Researcher: The target is a tetratricopeptide repeat protein from Fischerella thermalis, possibly just one domain: MNRGIAYYRQGKYDLAIADYNQTLSINSKSVDAYINRGIAYRRQGKYKLAIADYHRAISFTNTTCHTAFYQNKSDHT

The starting nanobody is: EVQLVESGGGLVQPGGSLRLSCAASGRTFSIFIMGWFRQAPGQEREFVALIDLDTGVTDYSDSAKGRFTISRDNAKNTVYLQMNSLKPEDTGVYFCAALTYGPNRPMYWGQGTQVTVSS

A model of the two together, with the target as the first chain:
């Protein structure tokens, strides 16, 4: 993933996406990789692919930074 | 920080319509994606719709296509979900979500609004 970020900063979006794809082959629920790939797709004008990646990232972020309800418990930690 | 507040939920008969609102406040300049997810009792949270706030590009779940429309009012930092032709299987808590640029909190969730479609 770090190499993909460097490619993105150079404007080499195809190479960035290839590295993000490799990250996702190892961890198919990597929120950071989906967000980064979506942002790269968006810079390529591939807006439908970008929004699909954002959808996946949001779906997997449930456990760390979200404030969603719990049936019988509050998450206040 | 960003806060999201949903409204517009309620009880409706099958075939009816509801319009949900999600108002964002706080550091809203960093939000670039907003959308809706829902959760029925005993089920996992399910994607409904997303919108890119800059381009207006949308994405919908299969169950939402043709019945639900997501829209935005950027001046009010608000997105809407127009739900038509509601069915009992649409019953659940509808959560607003926002994806932001930023190192600390890339996304936020609202507390949810209940939608009940009673046959």
């Amino acid at each position: 993933m770090n190499r993909g970020i460097a490619y993105y900063r150079q404007g080499k979006y195809d190479l960035a996406i290839a590295d993000y794809n490799q990250t996702l082959s190892i961890n198919s629920k990597s929120v950071d990789a989906y967000i980064n790939r979506g942002i790269a797709y968006r810079r390529q004008g591939k807006y439908k692919l970008a929004i699909a990646d954002y959808h996946r990232a949001i779906s997997f972020t449930n456990t760390t930074c979200h404030t969603a309800f719990y049936q019988n418990k509050s998450d206040h930690t | 920080e960003v806060q999201l507040v949903e409204s517009g939920g309620g009880l409706v008969q099958p075939g009816g319509s509801l319009r949900l609102s999600c108002a964002a406040s706080g550091r809203t300049f960093s939000i670039f994606i907003m959308g809706w997810f829902r959760q029925a009792p005993g089920q996992e949270r399910e994607f409904v719709a997303l919108i890119d706030l800059d381009t207006g590009v949308t994405d919908y779940s299969d169950s939402a296509k043709g019945r639900f429309t997501i829209s935005r009012d950027n001046a009010k930092n608000t997105v809407y979900l127009q739900m038509n032709s509601l069915k009992p299987e649409d019953t659940g808590v509808y959560f607003c979500a926002a994806l932001t640029y930023g190192p600390n909190r890339p996304m936020y969730w609202g507390q949810g609004t209940q939608v009940t479609v009673s046959s």

Where does it sit?

Modeller: On a helical face where target Ile35, Ile39, Tyr47, Ile51, Tyr54 and Ile58 form a largely hydrophobic patch, bordered by Arg42, Lys48, His55, Thr61 and Asn62. Numbering is sequential along each chain, with no antibody scheme. Every structure, gain, loss and tie here is a computational estimate, with nothing measured.

Researcher: Does Ile33Tyr + Asn104Phe compromise binding relative to the starting design?

Modeller: Yes, binding is predicted to weaken. Binder Ile33 in CDR1 rests against target Tyr54, while Asn104 in CDR3 has no stable contact. The variant can't be placed reliably; a tyrosine ring may be too bulky beside target Tyr54. The start remains our working design.

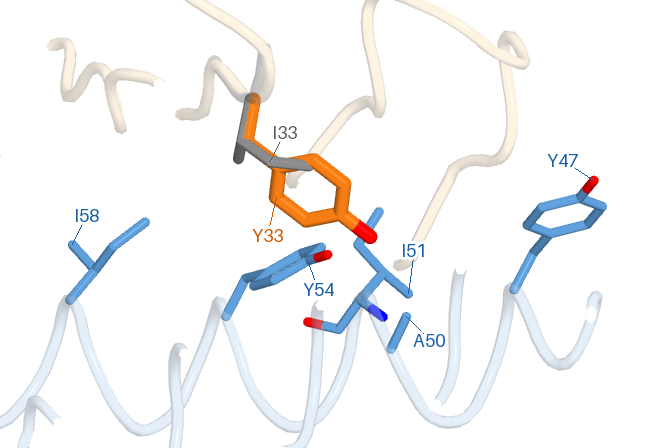
Ile33Tyr overlaid on the earlier pose near target Ile51, Tyr54 and Ile58, with the old side chain gray, the new one orange and target residues blue. In every panel, a dashed line is a polar contact in that particular model; some don't hold up in repeat predictions, and the text doesn't count them.

Researcher: Up, down or flat: binding after Leu50Thr + Val57Ile?

Modeller: Down, by prediction. In CDR2, Leu50 spans target Ile51, Tyr54, His55 and Ile58, and Val57 touches target Tyr47 and Lys48. No trustworthy pose emerges. A short, polar threonine may leave that central patch poorly covered.

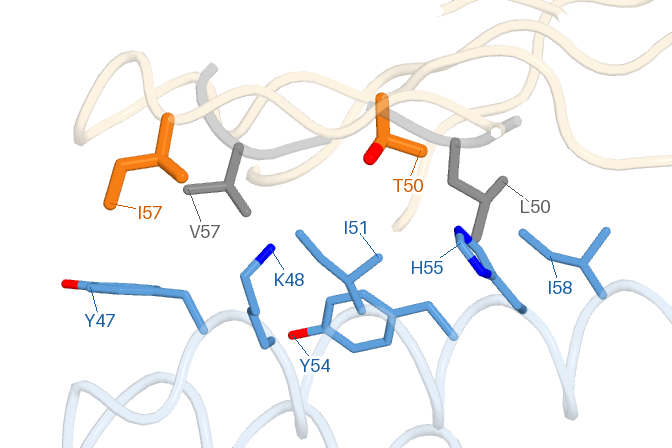
Leu50Thr + Val57Ile with target Tyr47, Lys48, Ile51, Tyr54, His55 and Ile58.

Researcher: Does Ile51Met + Asp54Leu + Leu99Phe make the binder less effective?

Modeller: Yes, it is modelled as less effective, and its placement is uncertain. In CDR2, Ile51 only grazes the target's Ile51, while Asp54 forms a salt bridge with target Arg42. CDR3's Leu99 lies against target Ile35 and Tyr54. Losing the charge or crowding that spot with a ring could each matter.

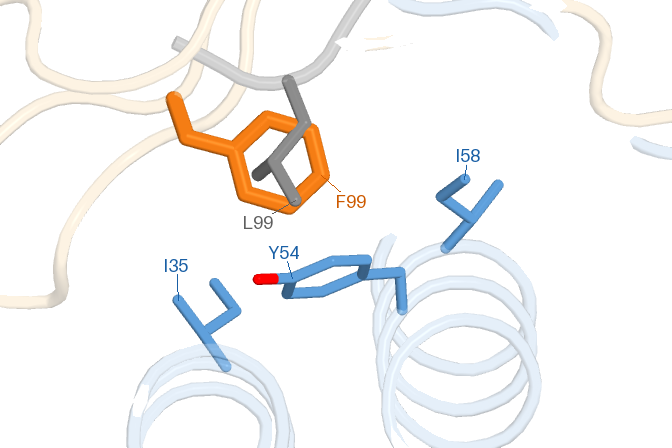
Leu99Phe with target Ile35, Tyr54 and Ile58.

Researcher: Can I order Phe32Ile + Val57Ala + Tyr101Leu without worrying about losing binding?

Modeller: No, predicted binding drops, with no dependable pose. All three shrink a contacting side chain: CDR1's Phe32 on target Tyr54, Val57 on target Tyr47 and Lys48, and CDR3's Tyr101 on target Ile39. The combined loss of surface is a plausible cause.

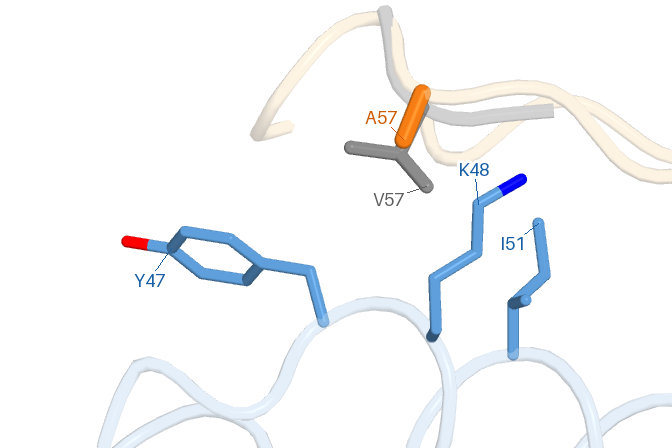
Val57Ala overlaid on the earlier pose near target Tyr47, Lys48 and Ile51.

Researcher: Is it correct that Asp54Leu + Thr55Asn outperforms the working design?

Modeller: No, predicted performance is on par, so we don't adopt it. Leu54 gives up the salt bridge but still lies against target Arg42. CDR2's Thr55 sat against target Tyr47, whereas asparagine just brushes it and Arg42. The salt bridge appears dispensable here.

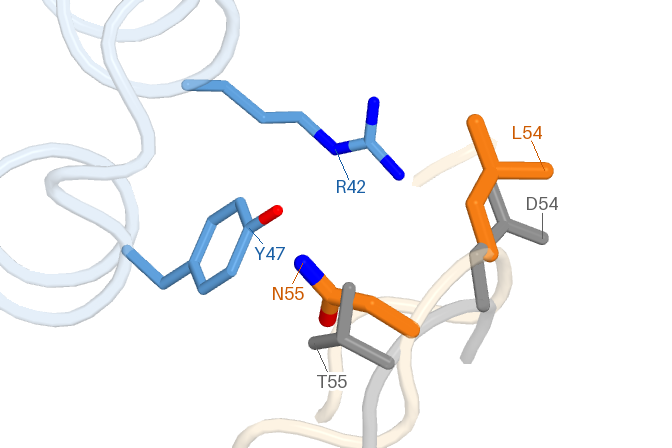
Asp54Leu + Thr55Asn with target Arg42 and Tyr47.

Researcher: Is Ile51Leu + Ala97Leu + Leu99Asn likely to hurt the interaction?

Modeller: Yes, the model expects harm and finds no convincing pose. Binder Ile51 and CDR3's Ala97 make only glancing contacts, with target Ile51 and Ile58 respectively. Asn99 would put a polar amide against target Ile35 and Tyr54, probably a poor match, and Leu97 may add crowding.

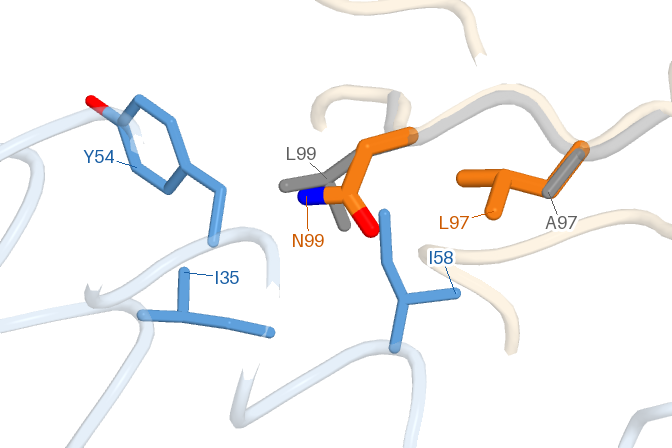
Leu99Asn + Ala97Leu overlaid on the earlier pose near target Ile35, Tyr54 and Ile58.

Researcher: Does Ile33Met + Tyr101Arg compromise binding?

Modeller: Yes, the prediction is weaker, without a settled pose. Methionine lengthens the side chain facing target Tyr54. Arginine replaces the ring on target Ile39 and brings positive charge near target Arg42. Either could be responsible.

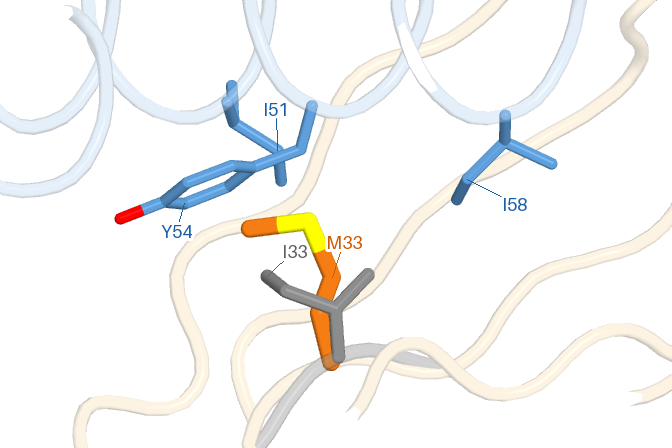
Ile33Met overlaid on the earlier pose near target Ile51, Tyr54 and Ile58.

Researcher: Up, down or flat after Phe32Asn + Asp54Phe?

Modeller: Predicted down, and the docking is unreliable. Asn32 removes the aromatic contact with target Tyr54, while Phe54 puts a ring where the salt bridge to target Arg42 was. Since Leu54 was tolerated, I suspect the loss of Phe32 more, though phenylalanine could be too large at 54.

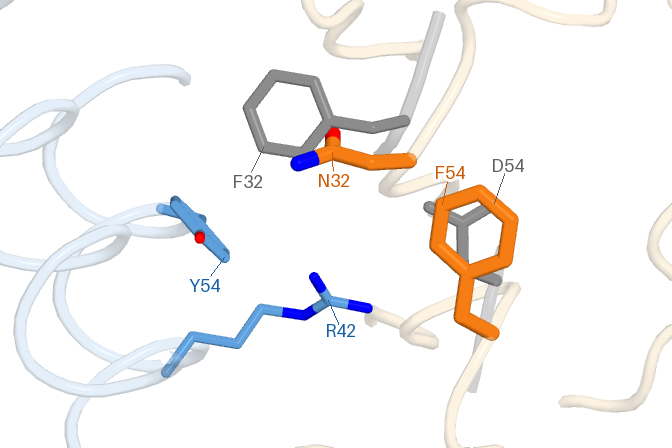
Phe32Asn + Asp54Phe with target Arg42 and Tyr54.

Researcher: Does Ile51Met + Asn104Ile + Arg105Ser make the binder less effective?

Modeller: No, it is computed as about equally effective, so the working design stays. The pose shifts, but Met51 still only skims target Ile51, and CDR3 positions 104 and 105 have no lasting contact before or after. With Met51 and Leu54 tolerated in separate variants, Phe99 becomes the main suspect in their earlier combination.

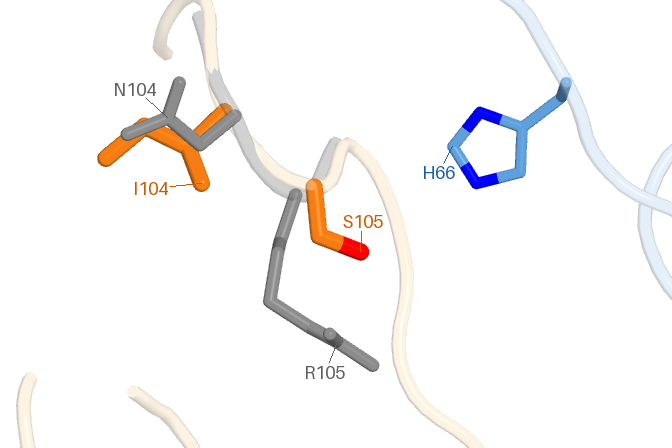
Arg105Ser + Asn104Ile near target His66, with the old binder overlaid on the new pose.

Researcher: Can I order Thr58Tyr + Asp59Ser without risking binding?

Modeller: Yes, predicted binding holds steady, though we don't carry it forward. In CDR2, Thr58's backbone hydrogen bond to target Lys48 gives way to a light touch of tyrosine on target Ile51. Ser59 contacts that isoleucine as aspartate did, and binder Leu99 loses target Ile35. Neither lost contact seems essential.

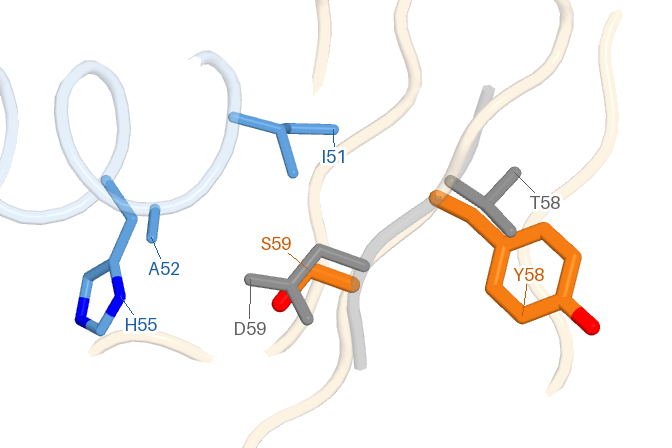
Asp59Ser + Thr58Tyr with target Ile51, Ala52 and His55.

Researcher: Is it correct that Asp54Gly + Val57Ile outperforms the working design?

Modeller: No, they are modelled as roughly level, and the working design stands. Gly54 hardly reaches target Arg42, while Ile57 retains target Tyr47 and Lys48. The pose moves, and framework Arg45 loses its hydrogen bond to target Asn62. Tolerance of Ile57 here suggests Thr50 caused the earlier drop.

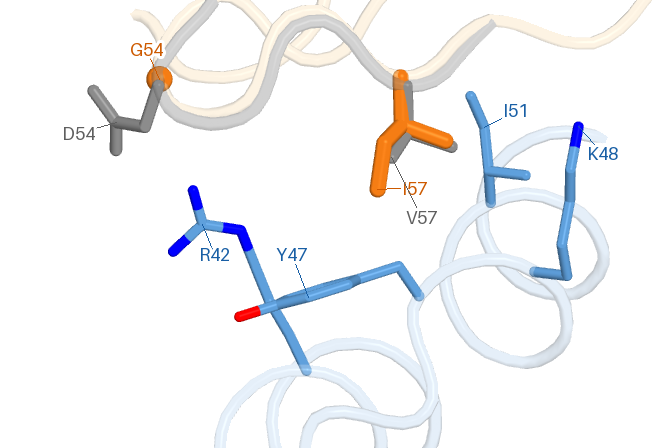
Val57Ile + Asp54Gly with target Arg42, Tyr47, Lys48 and Ile51.

Researcher: Is Asp54Glu + Val57Thr likely to hurt the interaction?

Modeller: No, it is predicted to help, and becomes the working design. Glu54 keeps both packing and salt bridge with target Arg42. Thr57 retains target Tyr47 and Lys48 and adds Ile51. As the pose shifts, binder Pro106 meets target Ile35. Glutamate's reach and threonine's valine-like shape may allow better seating, but their contributions can't be separated.

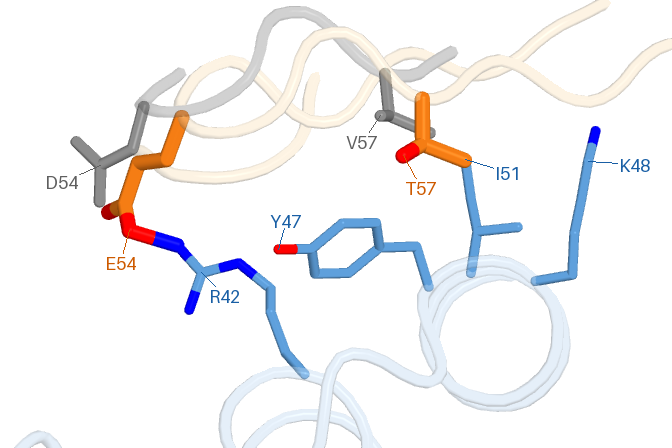
Val57Thr + Asp54Glu with target Arg42, Tyr47, Lys48 and Ile51.

Researcher: Does Thr58Ile + Leu99Ile + Met107Pro compromise binding?

Modeller: No, it's a predicted improvement, and all three are carried forward. Ile99 adds target Ile58 to Ile35 and Tyr54. CDR3's Pro107 keeps methionine's contacts with target Ile58 and Thr61, and may stiffen the loop. Binder Ile58 loses the backbone bond to target Lys48 and merely grazes target Ile51.

In the shifted pose, framework Phe37 gains target His55 and binder Ala97 settles onto target Ile58. Packing is lost between binder Glu54, Thr57 and Pro106 and target Arg42, Lys48 and Ile35, respectively. A closer fit around target Ile58 apparently outweighs that.

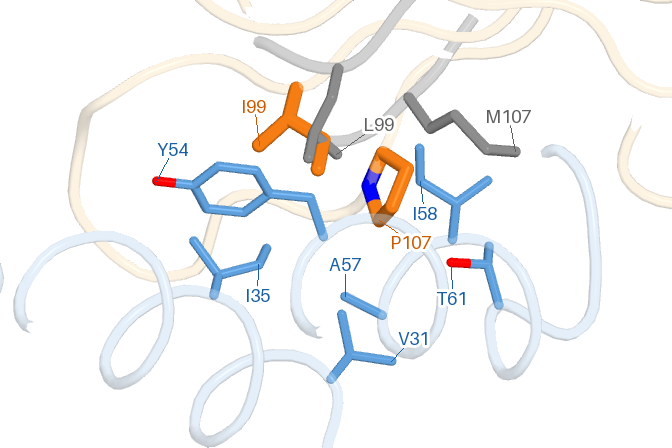
Met107Pro + Leu99Ile with target Val31, Ile35, Tyr54, Ile58 and Thr61.

Researcher: Up, down or flat after Ile33Tyr + Tyr108Asp?

Modeller: Sharply down in the prediction, with no credible pose. CDR3's Tyr108 has no consistent target contact, whereas Ile33 touches target Tyr54. Both variants containing Tyr33 lose ground, which points to crowding, although neither isolates it.

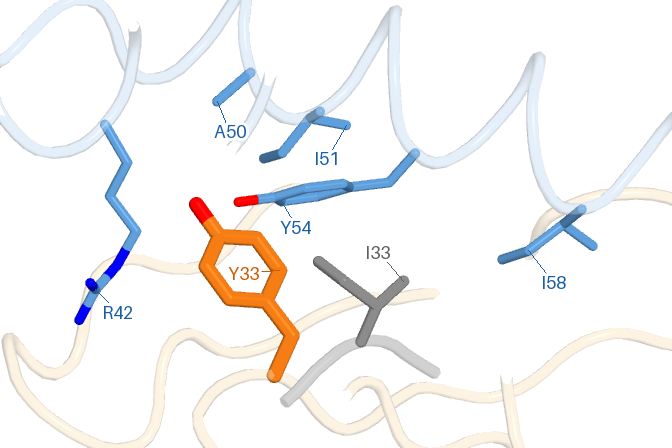
Ile33Tyr with target Arg42, Ile51, Tyr54 and Ile58.

Researcher: Does Asp52Gly + Tyr101Thr make the binder less effective?

Modeller: Yes, far less effective by prediction, and no pose is convincing. CDR2's Asp52 now only brushes target Arg42, Ile51 and Tyr54, but Tyr101 lies against Arg42 and hydrogen-bonds to it. Threonine is probably too short to do either, and glycine may loosen CDR2.

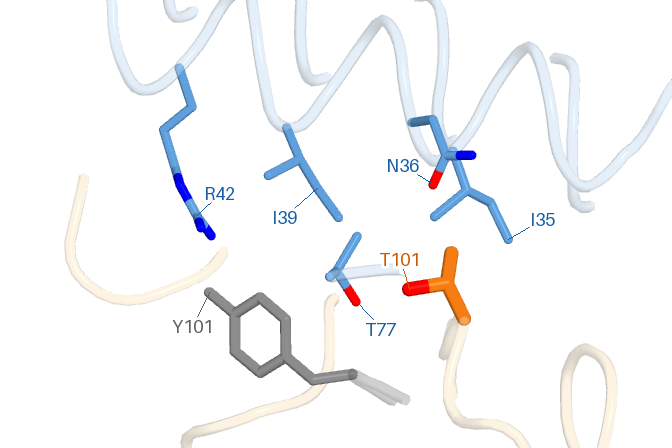
Tyr101Thr overlaid on the earlier pose near target Ile35, Ile39 and Arg42.

Researcher: Can I order Ile33Val + Thr100Val without worrying about binding?

Modeller: Yes, binding is expected to improve, and this becomes the working design. Val33 keeps the contact with target Tyr54 using one carbon fewer. CDR3 position 100 has no stable contact as either residue, and binder Glu54 regains its packing against target Arg42. A smaller residue at 33 may fit more easily, but the contacts don't fully explain the gain.

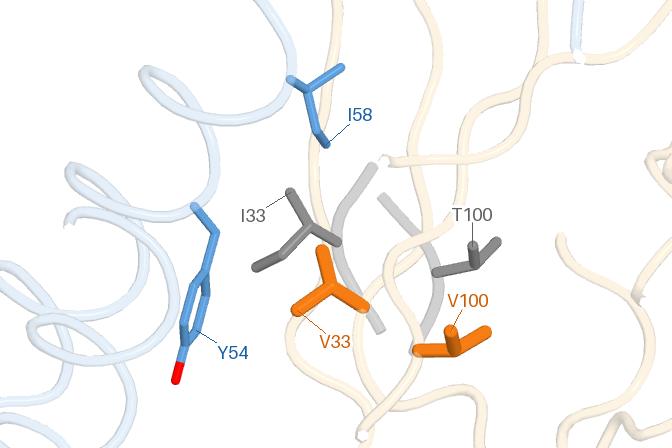
Ile33Val + Thr100Val with target Tyr54 and Ile58.

Researcher: Is it correct that Glu54Asp + Ile99Leu outperforms the working design?

Modeller: No, it is predicted to underperform. The shorter Asp54 scarcely reaches target Arg42, and binder Arg45 loses a backbone hydrogen bond to target Asn62. Leu99 touches the same target Ile35, Tyr54 and Ile58 as isoleucine. Given the earlier tolerance at 54, a subtler shape difference at 99 may contribute.

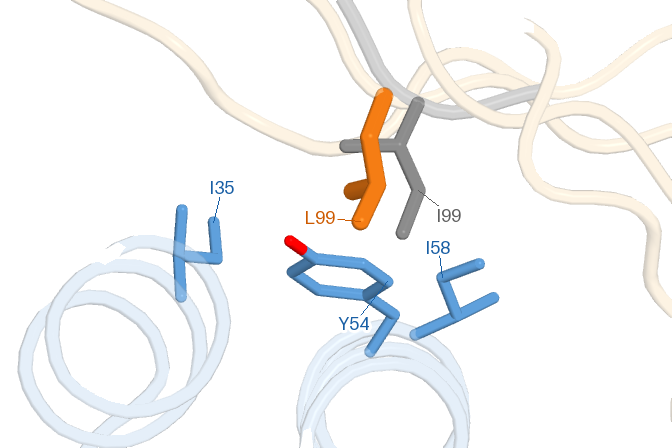
Ile99Leu with target Ile35, Tyr54 and Ile58.

Researcher: Is Phe32Val + Val33Ala + Leu50Lys likely to hurt the interaction?

Modeller: Yes, severely, according to the model, which can't place it reliably. All three original residues touch target Tyr54; Phe32 also reaches target Ile39, and Leu50 target Ile51 and His55. Shrinking two and charging the third probably dismantles the hydrophobic core of the interface.

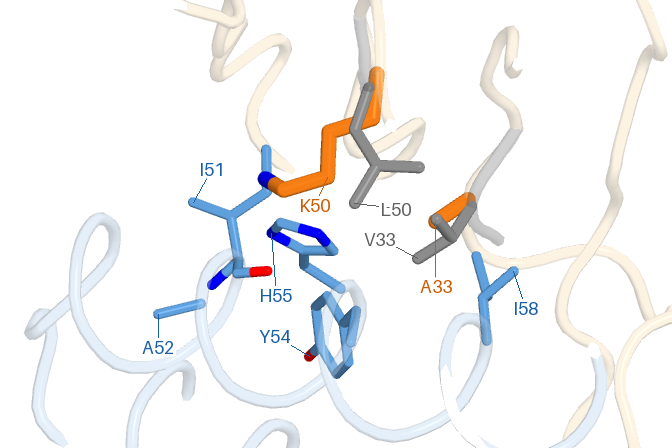
Leu50Lys + Val33Ala overlaid on the earlier pose near target Ile51, Tyr54, His55 and Ile58.

Researcher: Does Leu50Ile + Ile58Thr + Ile99Leu compromise binding?

Modeller: Yes, predicted binding falls. Ile50 and Leu99 keep their predecessors' partners around target Tyr54, and Thr58 restores the backbone bond to target Lys48. Binder Glu54 trades packing for a salt bridge with target Arg42, Thr57 regains Lys48, and Asp59 loses target Ile51. The restored polar contacts don't bring a gain. Both variants returning to Leu99 do worse, hinting that isoleucine fits better.

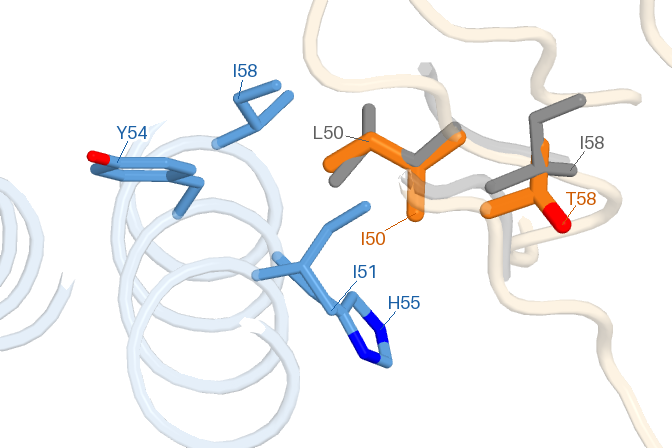
Leu50Ile + Ile58Thr with target Ile51, Tyr54, His55 and Ile58.

Researcher: Which design is best overall?

Modeller: The one carrying Ile33Val + Asp54Glu + Val57Thr + Thr58Ile + Leu99Ile + Thr100Val + Met107Pro. It is predicted to bind far better than the start, with moderate confidence in its interface: EVQLVESGGGLVQPGGSLRLSCAASGRTFSIFVMGWFRQAPGQEREFVALIDLETGTIDYSDSAKGRFTISRDNAKNTVYLQMNSLKPEDTGVYFCAAIVYGPNRPPYWGQGTQVTVSS

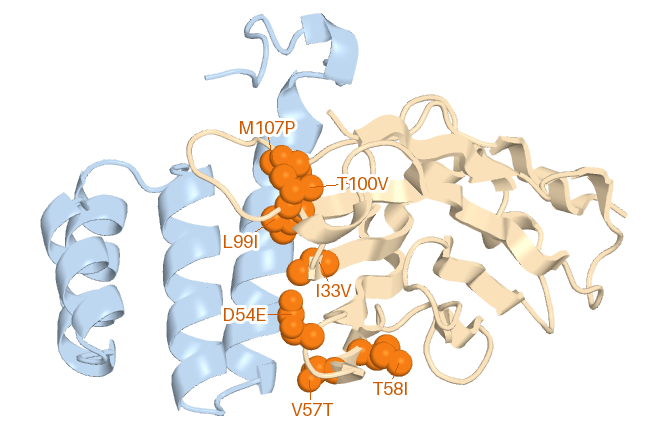
The whole final complex, with the target pale blue, the binder pale orange and side chains that differ from the start as orange spheres.

Researcher: What does this target want from a binder?

Modeller: The predictions favor close hydrophobic coverage of target Tyr54 and Ile58. On the binder, that means an aromatic Phe32, a compact Val33, Leu50 and a branched Ile99, with Ala97, Pro107 and framework Phe37 and Trp109 surrounding target Ile58. Framework Phe47 covers target His55.

At the rim, they favor Tyr101 reaching target Ile39 and hydrogen-bonding to Arg42, Glu54 alongside that arginine, and Thr57 against target Tyr47 and Ile51. Binder Arg45 and Trp109 hydrogen-bond to target Asn62 and Thr61. The salt bridge from position 54 looks optional, and binder positions 51, 104 and 105 appear tolerant.

Because the changes come in groups, single-residue preferences remain inferences. The predictions argue against bulk at binder position 33, polar or charged residues at 50, a ring or amide at 99, and giving up the aromatic side chains at 32 and 101.